Editing a minibinder against a Uma2 family endonuclease

The target is a Uma2 family endonuclease from a Planctomycetaceae bacterium.

Target sequence: MSRATRYVDLGPKLADYEQAGVLEYLVRALDPVEVFLFRQEQGTLLERPLDADGLYRLISFPGLWLGPQALLVGDTRRLRAVVDLGLSTPEHAEFVARLAEGPAAGS

Starting binder sequence: MIIIRFRYDPEKQTLTYSIIPIVGGEVKESTYTVNFKEIAEEEEDSEEKIESALRRFPAQFLREAAEAVAKQ

This is the structural model for those sequences.
């Protein structure tokens, strides 16, 4: 059974019809114990694969990096180290600048 | 099962996480939102304050997520 088939029922229950926004879902399943990342696009949950280095890099929060293996085993030191690395990236600095400029800043 | 939903709304300038534990078919949700528009309207140190809020955001959700896992 594929991940898409197993979790197809979550879409209607978790659907958010608000069209303004970037929505991402981190799912921690228990049987079996697994972690998935989905992005909602027009009411549909689309799974995002791990990056080649084994990390999820969120689009809703540029610079928020999550290691699913560290999350599964409860390695909080590793989780925080990975987050700190993502927060040091230029993508995160650009996000901070955009938020400081506000929604009307087109320049 | 635990679901963490992240929402960034560029029009409202808000970032939200929700912790959604699903236990025995029951759904319980807790939500935390940061409004960056209010912070950006401050005249001085707005970038520093925004960066500080963004640093606290993952620290808080990781702590709450760990608590939710422990309860399952």
């Amino acid at each position: 059974m594929s991940r898409a088939t197993r979790y197809v029922d979550l879409g209607p229950k978790l659907a958010d019809y608000e069209q303004a926004g970037v929505l991402e879902y981190l799912v921690r399943a228990l049987d079996p114990v697994e972690v998935f990342l989905f992005r909602q696009e027009q009411g549909t949950l689309l799974e995002r694969p791990l990056d080649a280095d084994g990390l999820y890099r969120l689009i809703s929060f540029p610079g928020l990096w999550l290691g699913p293996q560290a999350l599964l085993v409860g390695d909080t030191r590793r989780l925080r180290a990975v987050v700190d690395l993502g927060l040091s990236t230029p993508e995160h600095a650009e996000f901070v600048a955009r938020l400081a400029e506000g929604p009307a800043a087109g320049s | 099962m635990i679901i963490i939903r992240f929402r960034y709304d560029p029009e409202k300038q808000t970032l939200t996480y929700s912790i959604i534990p699903i236990v025995g078919g029951e759904v319980k949700e807790s939500t935390y939102t940061v409004n960056f528009k209010e912070i950006a309207e401050e005249e001085e140190d707005s970038e520093e304050k925004i960066e500080s809020a963004l640093r606290r955001f993952p620290a808080q959700f990781l702590r709450e997520a760990a608590e939710a896992v422990a309860k399952q």

All structures and changes in binding described here are computed predictions, not measurements.

Where I2F/F36L/L54F is made in the starting binder, predicted affinity falls sharply. Binder Phe2 keeps the backbone hydrogen bond to target Arg28 and adds packing there, while binder Leu36 still meets target Leu99. In the binder's second helix, Phe54 trades target Phe95 for Val96, and nearby binder Pro58 loses target Phe61. The ring may be too bulky for this site, though the three edits cannot be separated. The starting design remains the current lead.

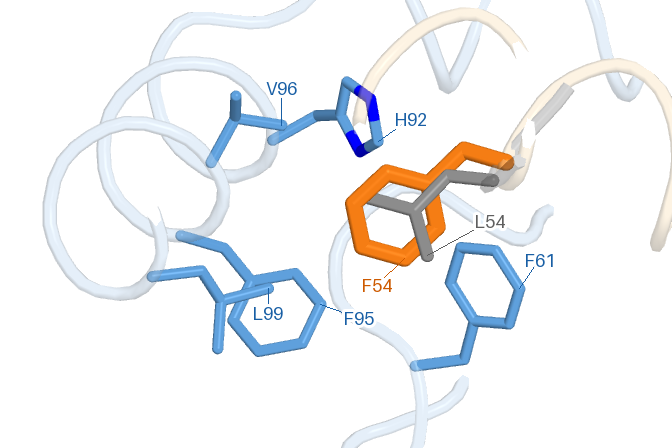
L54F, with the old side chain in gray, the new one in orange, and target Phe61, His92, Phe95, Val96 and Leu99 in blue. Here and below, any dashes link polar atoms that lie close in one sampled model; only those that persist from model to model count as bonds in the text.

The E47W/E51F/F57E candidate's predicted grip is far looser than the current lead's. In the binder's second helix, Glu47 and Glu51 originally lie against target Val96, and Phe57 against target Phe61. The candidate cannot be placed reliably, so its contacts are unknown. Putting a charge where two aromatic residues meet is one plausible cost.

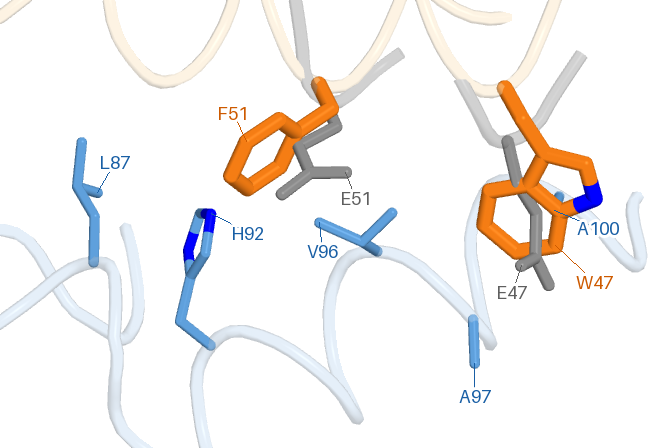
E47W and E51F near target His92, Val96 and Ala100.

For I4L/R7F/F61S, the predicted verdict is a severely impaired binder, with no dependable bound arrangement. In the current lead, binder Ile4 rests on target Leu26, binder Arg7 forms a salt bridge with target Asp16, and binder Phe61 covers target Leu64 and Leu66. Phenylalanine cannot make that bridge, and a small polar serine is probably a poor cover for leucines.

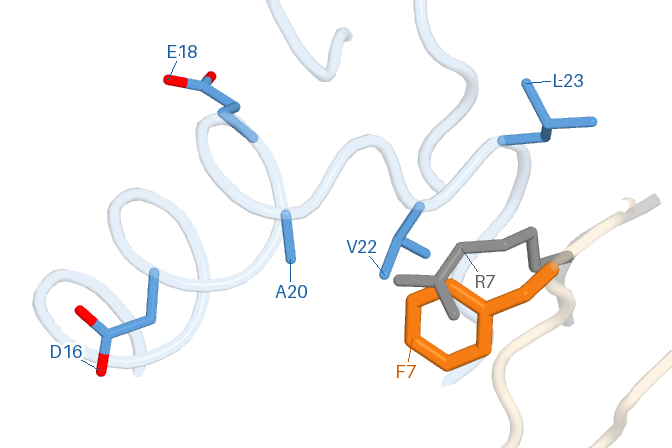
R7F beside target Asp16, Glu18 and Leu23.

With I4K/E47D/E51K, computed affinity drops steeply, and the binder's position becomes uncertain. The helix edits shorten one glutamate and reverse the charge of another, both beside target Val96. On the binder's first strand, lysine replaces the isoleucine touching target Leu26, where a charge may be hard to accommodate.

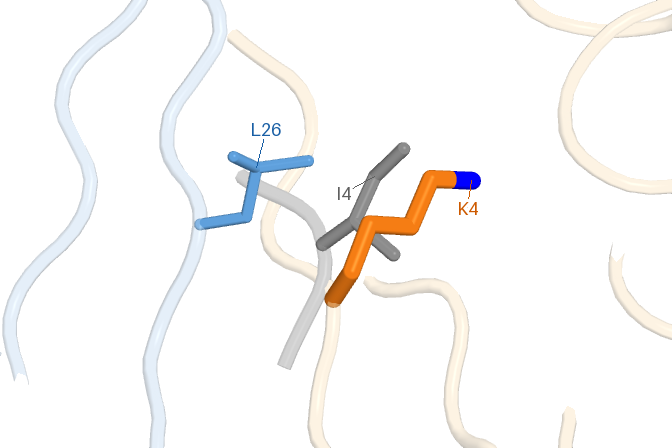
I4K next to target Leu26.

The I4F/R5G/F6M candidate's modelled hold is looser than the current lead's. Binder Phe4 reaches beyond target Leu26 to Leu58 and Leu66, while binder Met6 shifts from target Leu58 and Leu64 to Ser60 and Phe61. Binder Gly5 gives up arginine's packing on target Leu23 and Tyr25, and binder Tyr8 loses its backbone bond to target Val22. Flexible glycine generally suits strands poorly, which may outweigh the added packing.

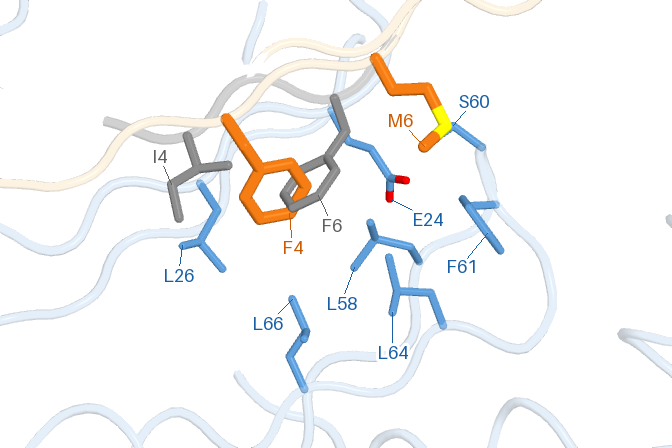
F6M and I4F among target Leu26, Leu58, Phe61, Leu64 and Leu66.

The prediction for I4V/R5G/E11F is a much weaker binder. Binder Val4 keeps its backbone bond to target Leu26 but no longer packs against it, Gly5 only grazes the target, and Phe11, in a binder loop, finds no lasting partner. The bond from binder Tyr8 to target Val22 disappears again, suggesting that the shared glycine disturbs pairing farther along the strand.

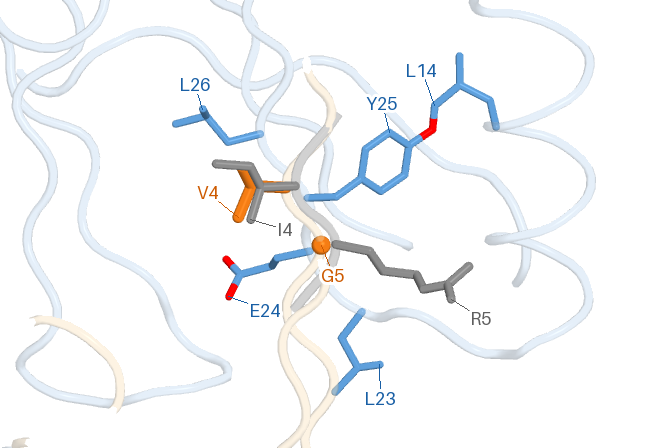
R5G and I4V alongside target Leu23, Glu24, Tyr25 and Leu26.

Where Q13R/I19V/I50V is made, predicted affinity climbs. In the binder's second helix, the smaller Val50 retains target Val96, Leu99 and Ala100. On its second strand, Arg13 gives up glutamine's contacts with target Gly102 and Pro103 and only brushes Leu99, while position 19 stays off the interface. Elsewhere, binder Tyr8 gains a backbone bond to target Gly21 but loses target Phe95. These mixed changes do not clearly explain the gain. All three edits carry forward into the current lead.

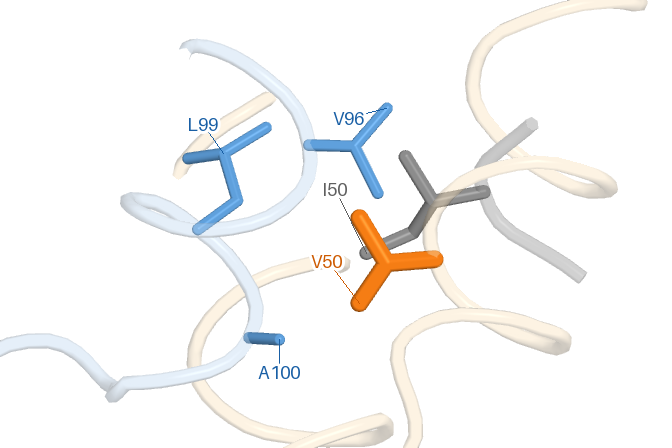
I50V facing target Val96, Leu99 and Ala100.

The L15S/L54A/L62I candidate's grip is predicted to be tighter than the current lead's. Binder Ser15 keeps target Phe61 but lets go of Ser60, and binder Ile62 retains target Leu79, Arg80 and Val83. Binder Ala54 only skims the patch around target Phe61, Val96 and Leu99 that leucine occupied. Meanwhile, binder Phe6, Arg7 and Tyr8 gain contacts with target Leu64, Gln19 and Phe95, respectively. Smaller side chains may let the first strand settle more closely, although no single edit can take the credit. This candidate becomes the current lead.

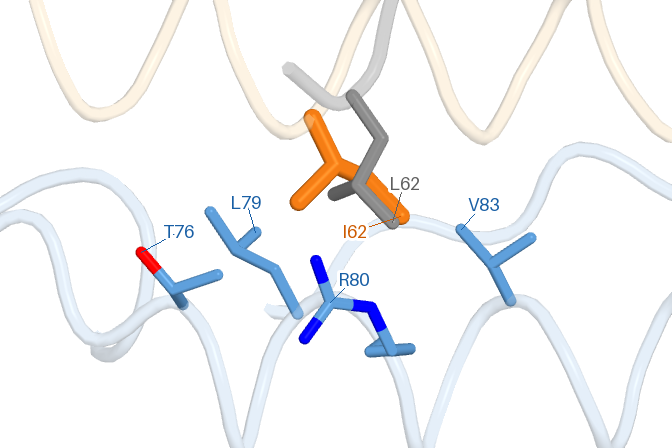
L62I beside target Thr76, Leu79, Arg80 and Val83.

For F6M/R13S/I62K, the computed verdict is a greatly impaired binder that cannot be positioned with confidence. In the current lead, binder Phe6 sits on target Leu58 and Leu64, and binder Arg13 now hydrogen-bonds to the backbone of target Leu99. Serine is probably too short for that bond, and binder Lys62 would bring a positive charge toward target Arg80 and its nonpolar neighbours.

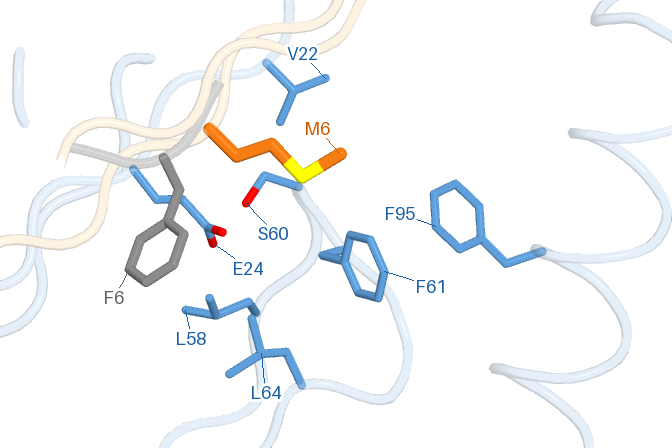
F6M, laid onto the current lead's pose, near target Leu58, Phe61 and Leu64.

With F6N/Y8I/Q72L, expected affinity plunges and no reliable complex emerges. Binder Gln72 hardly touches the target, so the strand edits are likelier causes. Asparagine offers a polar amide to target Leu58 and Leu64, and isoleucine lacks the broad ring with which binder Tyr8 spans target Ser60, Phe95 and Leu99.

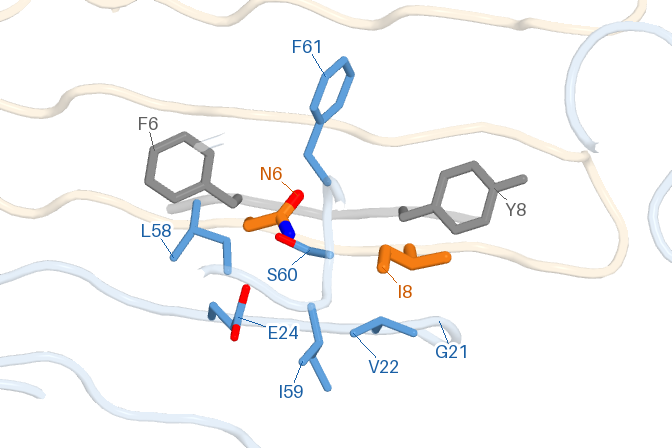
F6N and Y8I, overlaid on the current lead's pose, with target Val22, Glu24, Leu58 and Ser60.

The R7Q/F36K/P58L candidate's modelled grip is much looser. Binder Gln7 keeps target Leu23 but loses arginine's hydrogen bonds to target Gln19 and Ala20. In the binder's first helix, Lys36 exchanges packing on target Phe61 and Leu99 for Ala100 and Gly102, plus a backbone bond to Leu99. Binder Leu58 keeps target Val83 but drops Phe61, Leu64 and Leu87. Thinner hydrophobic coverage around target Phe61 may account for the loss.

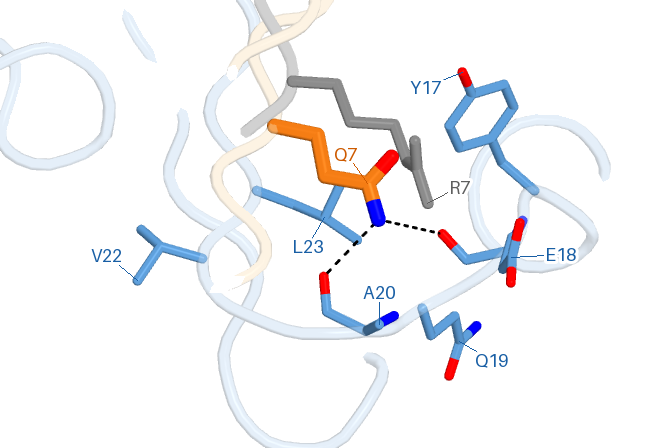
R7Q near target Gln19, Ala20 and Leu23.

M1W/P10V/Q72A is predicted to give a far poorer binder, whose placement is unresolved. The binder's loop residues Pro10 and Gln72 make only glancing contact in the current lead, whereas Met1 nestles against target Tyr7, Leu10 and Val27. Rigid tryptophan may not fit where flexible methionine does, and removing proline could also reshape its loop.

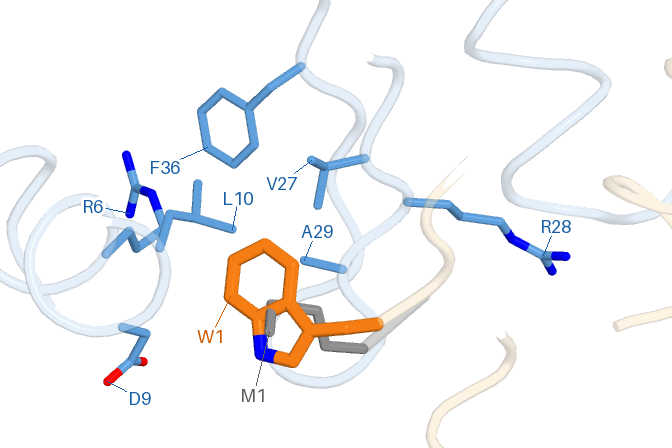
M1W beside target Leu10, Val27, Arg28 and Ala29.

Where M1Q/V27Y/F36L is made, computed affinity falls a long way. Binder Gln1 hydrogen-bonds to the backbone of target Tyr7 and touches Ala29, but abandons methionine's nonpolar packing. Tyr27, on the binder's third strand, scarcely reaches target Leu10, and binder Leu36 swaps target Phe61 for Phe95 while keeping Leu99. The new hydrogen bond seems insufficient to repay the lost packing.

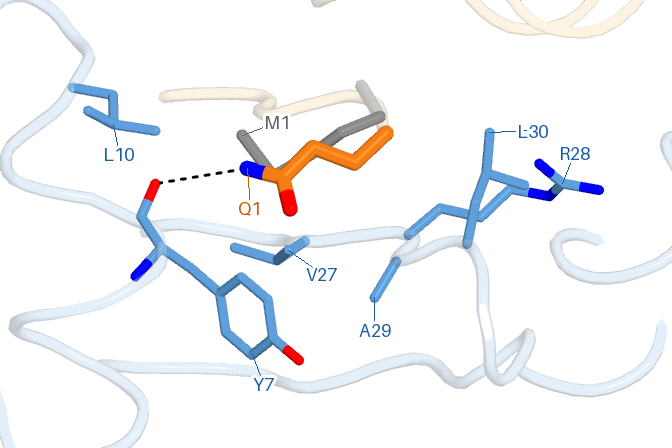
M1Q among target Tyr7, Leu10, Val27 and Ala29.

The R7V/E51M/R63Q candidate's predicted grip is about as tight as before. Binder Val7 touches target Gln19 without arginine's hydrogen bonds, binder Met51 has only faint contact with target Val96 where glutamate packed, and binder position 63 remains out of steady contact. Those hydrogen bonds therefore look dispensable, which cautions against blaming earlier losses on the removal of binder Arg7 alone. These edits are not carried forward.

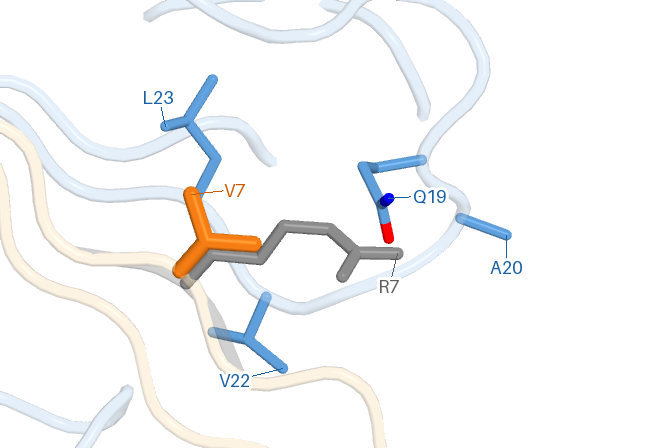
R7V next to target Gln19, Ala20, Val22 and Leu23.

For F6Y/V27F/F36L, the predicted verdict is a heavily impaired binder with no trustworthy placement. Binder Val27 has no steady target contact to lose. Tyrosine adds a hydroxyl where binder Phe6 meets target Leu58 and Leu64, and burying it could be costly. However, F36L removes a ring from beside target Phe61 and Leu99 and also appears in earlier large losses, so the cause is ambiguous.

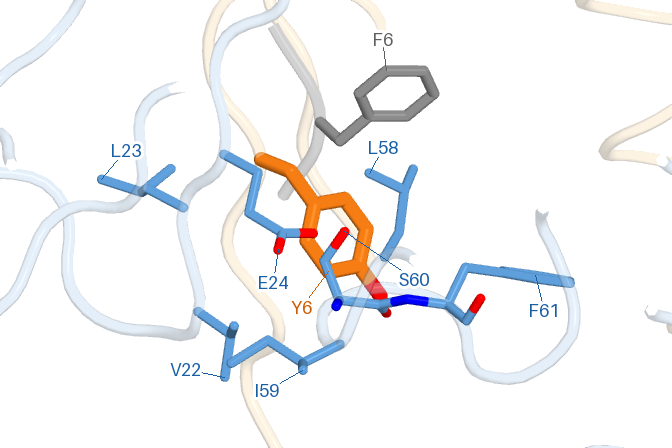
F6Y, superimposed on the current lead's pose, near target Glu24, Leu58, Ser60 and Phe61.

With I2D/R5V/A40Y, modelled affinity drops sharply. Binder Asp2 adds a salt bridge to target Arg28, and binder Tyr40 meets target Ala100 as alanine did. Binder Val5 keeps target Tyr25 and adds Tyr17 and Val22, but loses arginine's hydrogen bond to the backbone of target Leu14. Binder Arg7 also parts from target Gln19. With gains as well as losses, the contacts do not explain so large a decline.

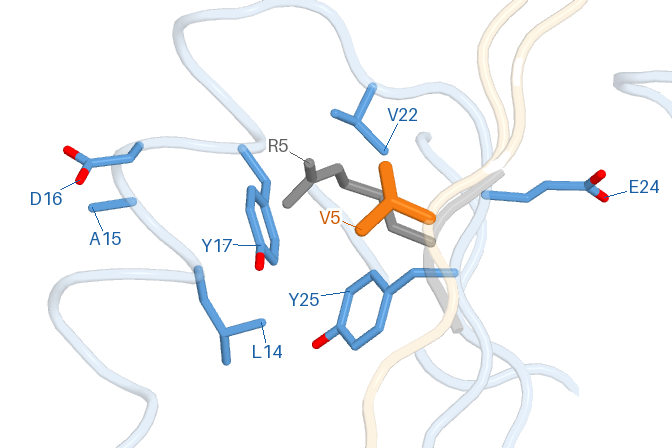
R5V among target Leu14, Tyr17, Val22 and Tyr25.

The Y8F/R13H/F57I candidate's computed hold is far looser than the current lead's. Binder Phe8 preserves tyrosine's contacts. Binder His13 keeps arginine's packing but not its hydrogen bond to the backbone of target Leu99, and binder Ile57 keeps target Phe61 but loses Leu64. Binder Phe36 also leaves target Phe61. Several small losses may be adding up, and a role for the missing hydroxyl cannot be excluded.

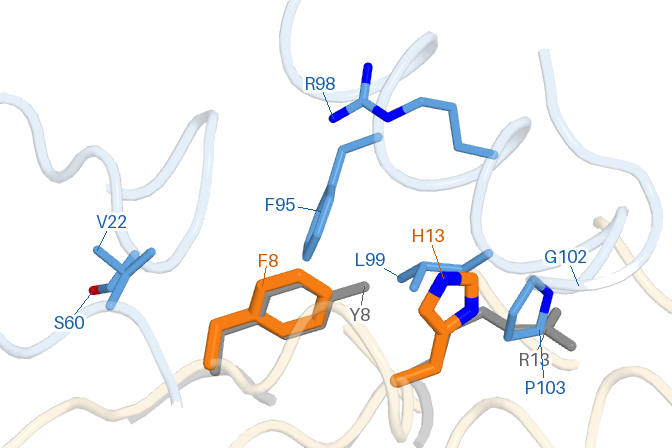
Y8F and R13H with target Ser60, Phe95, Leu99, Gly102 and Pro103.

The prediction for I4N/R7F/I22Y is a much weaker binder, with no settled bound position. Binder Ile22 lies off the interface, and the hydrogen bonds of binder Arg7 already appear expendable, though a bulky ring there may be less welcome than valine. Asparagine at binder position 4 probably suits both the strand and target Leu26 less well than isoleucine. The current lead stays.

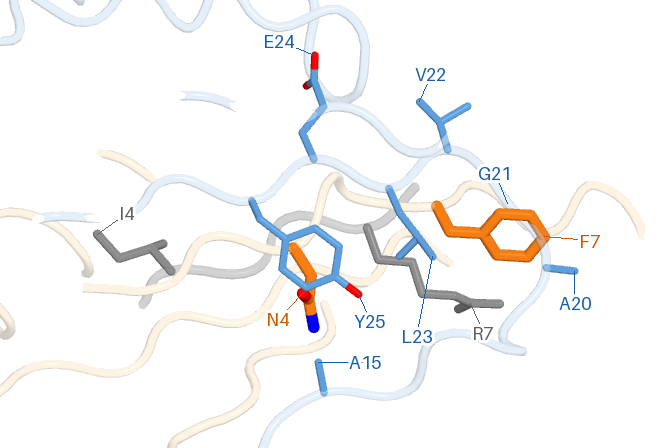
R7F and I4N, laid onto the current lead's pose, near target Ala20, Val22, Leu23 and Tyr25.

The best design overall combines Q13R/I19V/I50V with L15S/L54A/L62I. It is predicted to bind better than the starting design, and its interface is modelled with confidence.

Final binder sequence: MIIIRFRYDPEKRTSTYSVIPIVGGEVKESTYTVNFKEIAEEEEDSEEKVESAARRFPAQFIREAAEAVAKQ

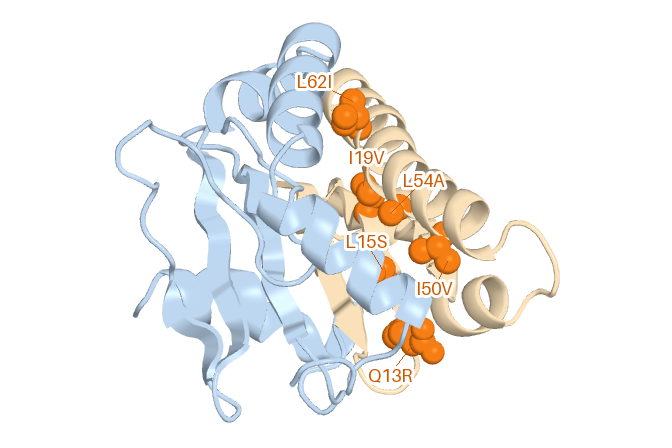
The final complex, with the target in pale blue, the binder in pale orange and the side chains that differ from the start as orange spheres.

The predictions favor a binder whose first strand pairs with the target's strand, with backbone bonds from binder Ile2, Ile4, Phe6 and Tyr8 to target Arg28, Leu26, Glu24 and Val22, respectively. Along that binder strand, they favor flexible, nonpolar methionine at 1, isoleucine at 4, phenylalanine at 6 and tyrosine at 8. Arginine at 5 fares better than glycine or valine, while position 7 can accept valine.

Beyond the strand, the favored binder covers the hydrophobic surface around target Phe61, Leu64, Val83 and Leu99 with its own Phe36, Phe57, Pro58, Phe61 and Ile62. It combines these with smaller residues at 15, 50 and 54, and a long hydrogen-bond donor at 13 that reaches the backbone of target Leu99.

Because every candidate carries several edits, these preferences for individual positions remain inferences. Taken together, the predictions argue against glycine in the pairing strand, polar or charged groups on the hydrophobic contacts, extra bulk at binder positions 1 and 54, and replacing the binder's interface phenylalanines.